# Nanobody mutations against Yersinia enterocolitica GspS

Target, the type II secretion system pilot lipoprotein GspS: MSIKLYLRPCVMGFVCIWLLTACQQRLNYPQPDDGIQMKQLSALVAGSQYLKQDCNRSGIPEDKVLIETALYLAKNRGWSVGNNEYNQLNNKSHERYKALVQAESAHMQKCAQLEKLVSPFLDEAKRNNNKL

Starting nanobody (VHH): QVQLQESGGGLVQPGGSLRLSCAASGRTFSLSEMGWFRQAPGKGREFVASILGDAGLTDYTDSVKGRFTISRDNAKNTMYLQMNNLKPEDTATYYCARWPFAGGFLSGDDNDHWGQGTQVTVSS

This is the structural model for those sequences.
């Protein structure tokens, strides 16, 4: 089809095709591999648990709120892990927390780096905690 | 924008060792997790090991614990997998991957990235 026909009657038609393509692009946007989805979520939860339990950071919500916030955010992104995965995430987060405690990295370095990594997630988790 | 290139695969006898390398290009290293996955012929891709940032947060699948060690050299932007006491069941194509720690929730635009794979064959 010629560009002239496409442009003249259909600034709306070009927009419609672009919008359909954009919608398909969003629907076709690669989701992380299922194994990576769980790694990302469990890293957020375990890092937050380490800050709470081992770095004495105040104001960090309880584990239930951390897990529910992680799954809520994943669900809003259309991730498959966001559905009915509470127990799996809880278990994986415990495993990763134990690995954090056992890691030979300097304790103060762990606290500083994890605070940077999880701070935006914690802001969201604190908002959810205030609703409870 | 992020490109990953594996190296160090090869043929080795049972009980042998290999060291895989994953060189990353691009600027976003400090806020990402990297790891190794493997795929044997006719099987799904499975997780092997991961490491998160400078915190040293590592994870391993059970079948490789005590035999494999993941590490990273931030100055070289390179991740390593030291594989010791290799077994025939470790035969697979090994892929490195990098994913944003907070990407999908908080910055929103960066998904996982995968290398091309490197073959590891442990002949019995």
């Amino acid at each position: 089809m010629s560009i002239k026909l496409y442009l003249r009657p259909c600034v709306m038609g070009f927009v419609c095709i672009w919008l359909l393509t954009a919608c398909q692009q969003r629907l076709n946007y690669p989701q992380p591999d299922d194994g990576i989805q769980m790694k990302q979520l469990s890293a957020l939860v375990a890092g937050s648990q380490y800050l709470k339990q081992d770095c004495n950071r105040s104001g960090i919500p309880e584990d239930k709120v951390l897990i529910e916030t992680a799954l809520y955010l994943a669900k809003n992104r259309g991730w498959s892990v966001g559905n009915n995965e509470y127990n799996q995430l809880n278990n994986k987060s415990h495993e990763r927390y134990k690995a954090l405690v056992q890691a030979e990295s300097a304790h103060m370095q762990k606290c500083a780096q994890l605070e940077k990594l999880v701070s935006p997630f914690l802001d969201e988790a604190k908002r959810n905690n205030n609703k409870l | 924008q992020v490109q990953l290139q594996e190296s160090g695969g090869g043929l080795v006898q049972p009980g042998g060792s290999l060291r895989l390398s994953c060189a990353a290009s691009g600027r976003t290293f400090s806020l990402s997790e990297m790891g190794w996955f493997r795929q044997a012929p006719g099987k799904g891709r499975e997780f092997v090991a991961s490491i998160l940032g400078d915190a040293g947060l590592t994870d391993y699948t059970d079948s490789v614990k005590g035999r494999f060690t993941i590490s990273r050299d931030n100055a070289k932007n390179t991740m390593y997998l030291q594989m010791n006491n290799l077994k025939p069941e470790d035969t697979a194509t090994y892929y490195c991957a990098r994913w944003p720690f907070a990407g999908g929730f908080l910055s929103g635009d960066d998904n996982d990235h995968w290398g091309q794979g490197t073959q590891v064959t442990v002949s019995s």

The site is mostly helical. It combines nonpolar target residues, including Ile36, Ala43, Leu44, Leu100, Leu114 and Leu117, with polar ones such as Lys39, Gln40, Arg96 and the loop residue Ser105. Numbering is sequential along each chain, without an antibody scheme. All structures and binding effects here are computed and would need testing by experiment.

## L52K

This CDR2 variant comes out behind the starting design in the prediction. Binder Leu52 only grazes target Leu117, and with lysine the complex has no reliable pose. A charge may be unwelcome beside that nonpolar residue, but the contacts cannot establish this.

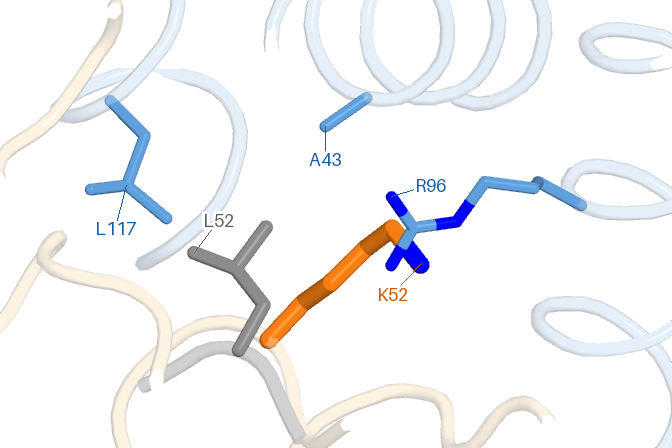
L52K laid onto the earlier pose, with the old side chain gray, the new one orange, and target Ala43, Arg96 and Leu117 blue. In every panel, a dashed line is a polar contact in that particular model; the text goes by what most predictions agree on, which may be fewer bonds.

## S30V

The modelled interaction gets much stronger, and this variant becomes the running best. In CDR1, Ser30 has no stable partner, whereas valine rests against target Ser105. Binder Ala55 also gains target Ala99. The added nonpolar surface may help seat both loops, even though binder Asp54 now lies near the like charge of target Glu104.

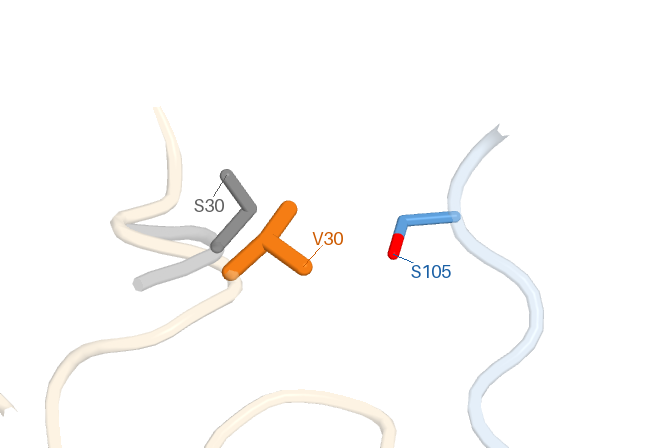
S30V beside target Ser105, with the old binder laid onto the new pose.

## L106I

The prediction is essentially unchanged, so Leu106 stays in CDR3. Isoleucine keeps target Pro120 and exchanges Leu117 for Leu44 and Phe121, apparently an even trade of hydrophobic contacts.

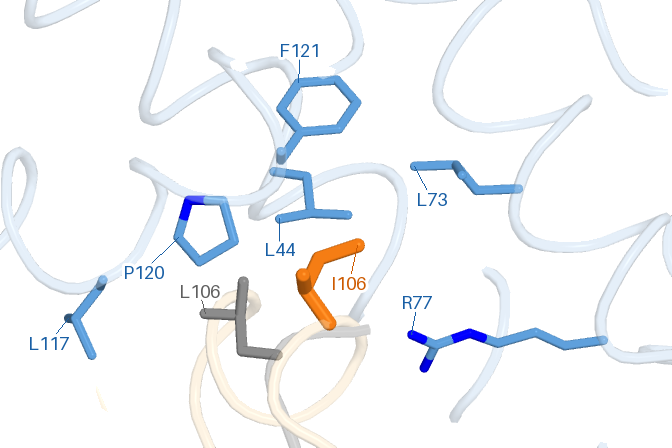
L106I among target Leu44, Leu117, Pro120 and Phe121.

## F101I

With isoleucine at this CDR3 position, the modelled interaction gets weaker, and Phe101 is kept. Its ring spans target Ala43, Arg96, Leu100, Leu114 and Leu117, while isoleucine retains only Ala43. Binder Trp99 also loses target Gln40. The reduced packing may contribute.

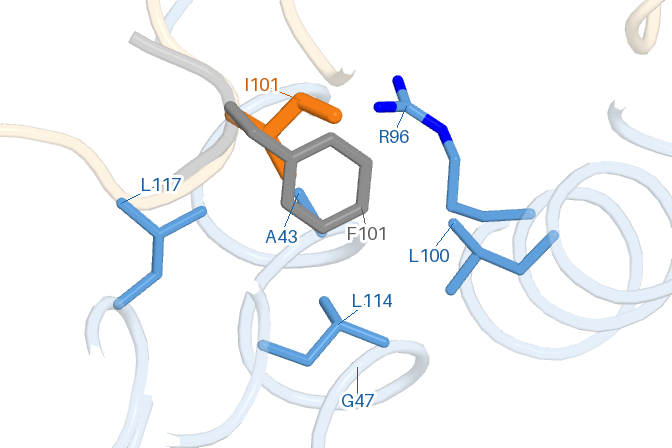
F101I with target Ala43, Arg96, Leu100, Leu114 and Leu117.

## G104L

G104L comes out ahead in the prediction and joins S30V in the running best. In CDR3, Gly104 makes a backbone hydrogen bond to target Arg77; leucine instead lies against target Leu44 and Trp79. Neighboring binder Phe105 trades packing with target Leu41 and Arg77 for Pro120 and Phe121. Better coverage of this hydrophobic surface is a plausible reason.

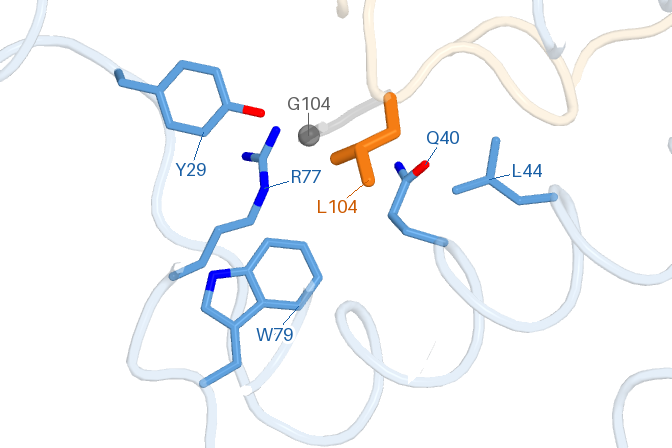
G104L near target Gln40, Leu44, Arg77 and Trp79.

## F101V

This variant is about level with the running best in the prediction and is not carried forward. Valine keeps target Ala43 and adds Leu117, but gives up Arg96, Leu100 and Leu114. New contacts elsewhere may compensate: binder Arg45 forms a salt bridge with target Asp33, and binder Asn111 hydrogen-bonds to target Gln40.

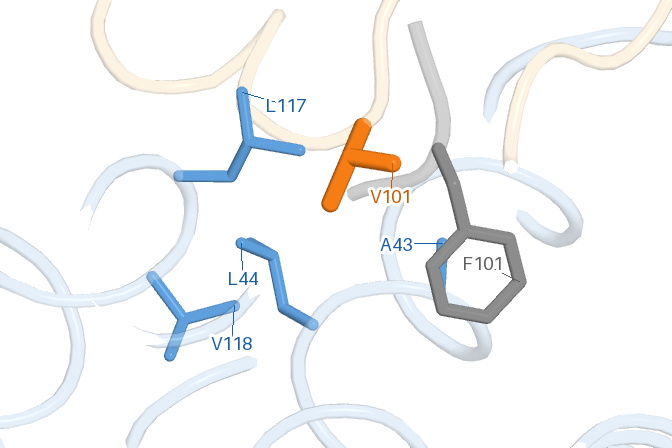
F101V near target Ala43 and Leu117, with the old binder laid onto the new pose.

## V30N

Asparagine makes the modelled interaction much weaker, so Val30 remains. The contact with target Ser105 disappears without a lasting replacement, and binder Ala55 loses target Ala99. Like serine, asparagine is polar and finds no steady partner, which suggests a preference for nonpolar character here.

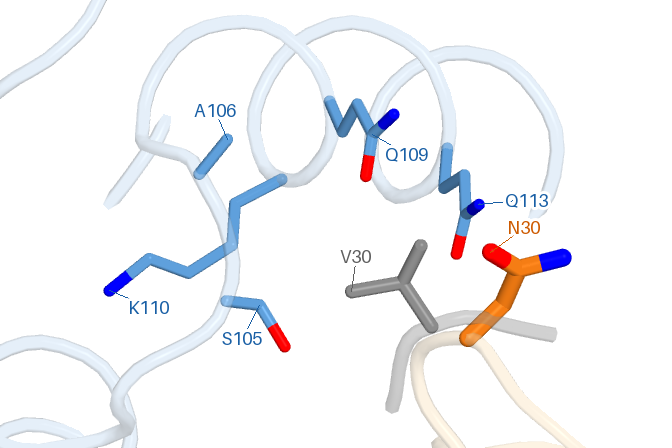
V30N with target Ser105, Gln109 and Lys110.

## F101L

Leucine comes out behind in the prediction and is dropped. Like valine, it reaches target Ala43 and Leu117 but not Arg96, Leu100 or Leu114. Here the binder also shifts, and its Val30 leaves target Ser105. Since the smaller valine is tolerated, size alone cannot explain the loss.

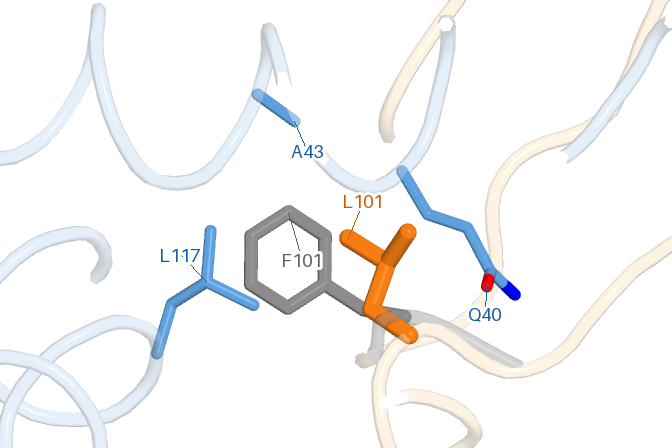
F101L near target Gln40, Ala43 and Leu117, with the old binder laid onto the new pose.

## D112I

The modelled interaction gets stronger, and the running best now carries S30V, G104L and D112I. In the preceding design, CDR3 Asp112 has no persistent contact, and isoleucine only brushes target Ile36.

Elsewhere, framework Phe37 and Phe47 gain target Asp33 and Gly35, respectively, and binder Phe101 gains a backbone hydrogen bond to target Gln40. Meanwhile, binder Val30 loses target Ser105, and binder Leu104 loses target Leu44 and Trp79. The benefit may be indirect, since the local contact explains little.

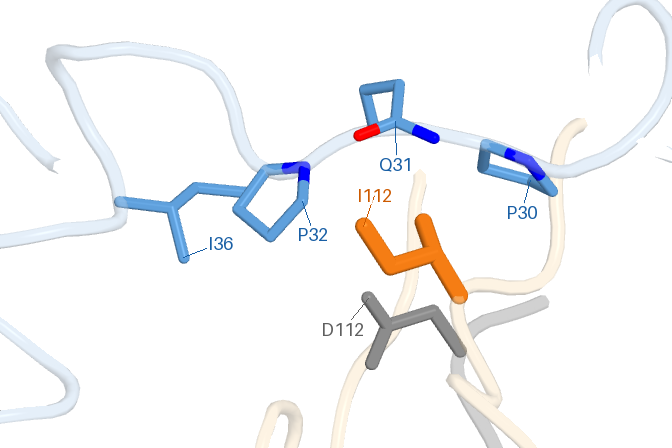
D112I beside target Pro32 and Ile36.

## P100N

P100N comes out far behind in the prediction and is discarded. In CDR3, Pro100 makes a backbone hydrogen bond to target Gln40, whereas asparagine only skims Gln40 and Leu117. The framework contacts just gained also disappear. Proline restricts backbone rotation and may hold the loop in a useful shape.

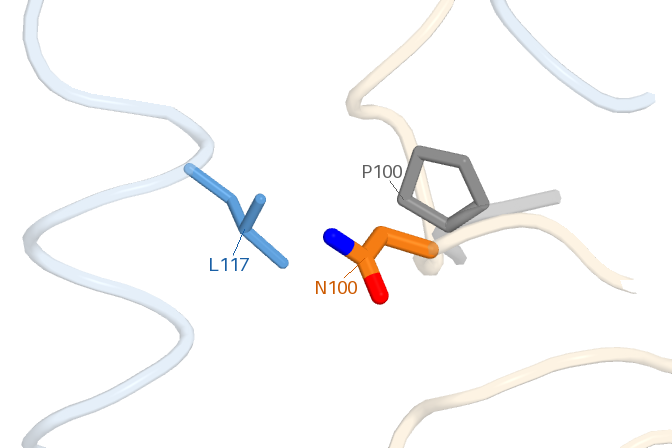
P100N near target Leu117.

## D109S

The modelled interaction hardly changes, and Asp109 stays. Neither residue at this CDR3 position engages the target consistently, which may be why removing the charge matters little.

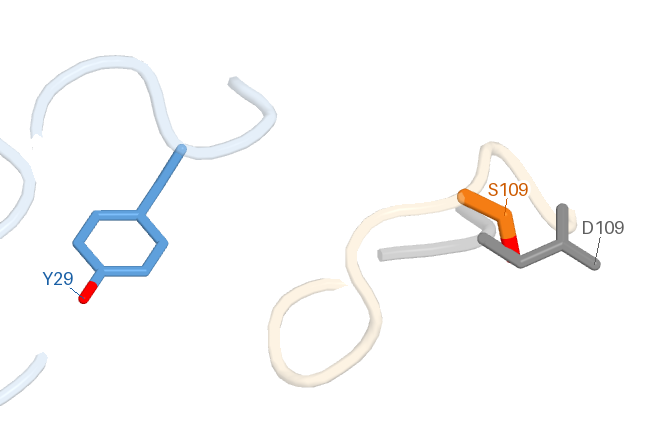
D109S with target Tyr29.

## F101D

With aspartate, the modelled interaction gets much weaker, leaving the running best as it is. Asp101 contacts only target Leu117, losing the backbone bond to Gln40 and the ring's packing with Ala43, Arg96, Leu100 and Leu114. CDR1 contacts rearrange too. A carboxylate is costly to remove from water and probably suits this leucine-rich patch poorly.

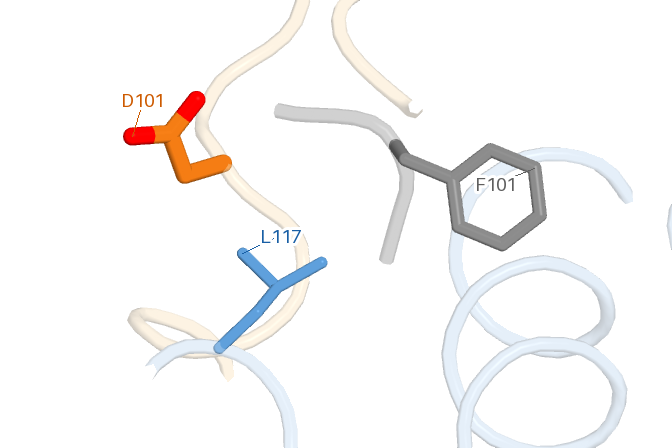
F101D beside target Leu117, with the old binder laid onto the new pose.

## L31P

In the prediction, this CDR1 mutation comes out far behind and is not kept. Binder Leu31 nestles against target Leu100, Lys110 and Leu114, while proline meets Gln113 and Leu117 instead. Binder Val30 also loses target Gln109. Proline's shorter reach and constrained backbone may both disturb the loop's fit.

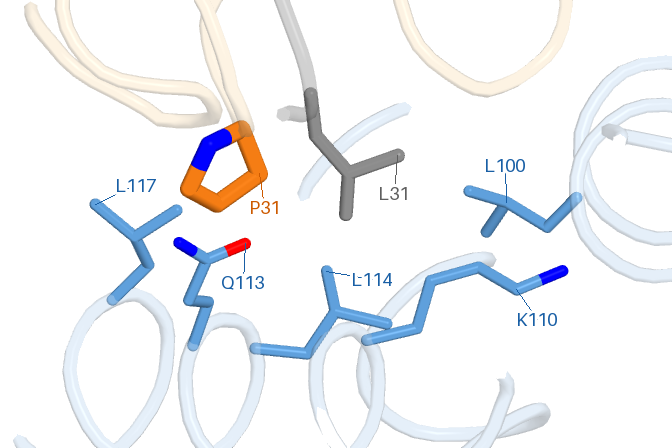
L31P among target Leu100, Lys110, Gln113, Leu114 and Leu117.

## D59V

The modelled interaction gets far weaker, so CDR2 keeps Asp59. Valine still touches target Lys39 and adds Ile36, but cannot reproduce aspartate's salt bridge to Lys39. Binder Phe47 also exchanges target Gly35 and Lys39 for Ile36. Nonpolar contact seems a poor substitute for the charge pair.

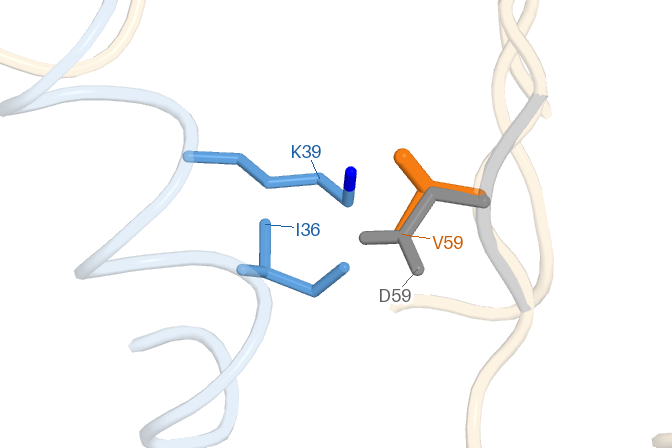
D59V near target Ile36 and Lys39, with the old binder laid onto the new pose.

## F101G

Glycine comes out far behind in the prediction, and Phe101 stays. The ring's packing and the backbone bond to target Gln40 give way to a glancing contact with Leu117. The binder changes position, and its Leu31 loses target Leu100 and Lys110. A nonpolar side chain at 101 probably helps anchor the arrangement.

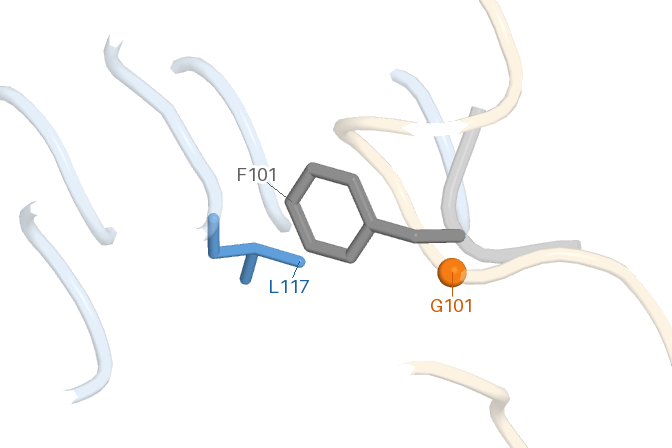
F101G beside target Leu117, with the old binder laid onto the new pose.

## S30V, G104L and D112I together

The best design overall carries these three mutations and comes out far ahead of the start in the prediction, with a confidently modelled interface.

Final nanobody: QVQLQESGGGLVQPGGSLRLSCAASGRTFVLSEMGWFRQAPGKGREFVASILGDAGLTDYTDSVKGRFTISRDNAKNTMYLQMNNLKPEDTATYYCARWPFAGLFLSGDDNIHWGQGTQVTVSS

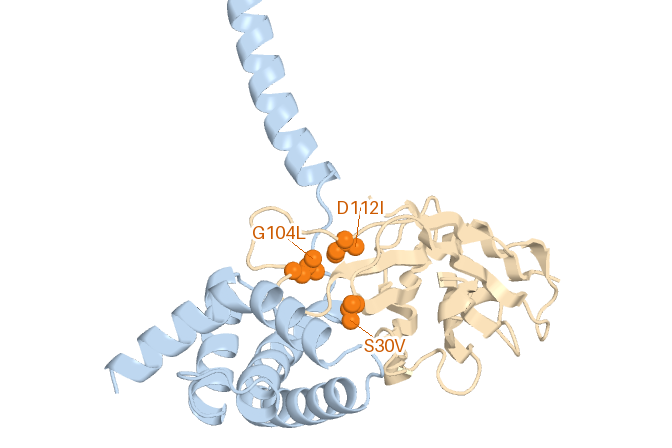
The whole complex, with the target pale blue, the binder pale orange, and the S30V, G104L and D112I side chains as orange spheres.

## What GspS wants from a binder

The predictions favor hydrophobic side chains on the target's Leu100 and Leu114 patch, supplied by binder Leu31 and Phe101. At 101, only valine matches phenylalanine among the replacements tried, possibly through contacts elsewhere. They also favor acidic Asp59 opposite target Lys39, and rigid Pro100 where the CDR3 backbone bonds to target Gln40. Binder Glu33 pairs with target Arg96, and binder Phe105 covers target Leu44, Leu73 and Trp79, although no variant tests either position.

Nonpolar residues improve the prediction at binder positions 30 (valine, the largest gain), 104 (leucine) and 112 (isoleucine). Their value may lie in overall fit, since Val30 ends up against target Gln109 and Leu104 against target Gln40, having changed partners. L106I and D109S make little difference.

The predictions argue against lysine at binder position 52, serine or asparagine at 30, proline at 31, valine at 59 and asparagine at 100. At 101, they disfavor isoleucine and leucine, and especially aspartate and glycine.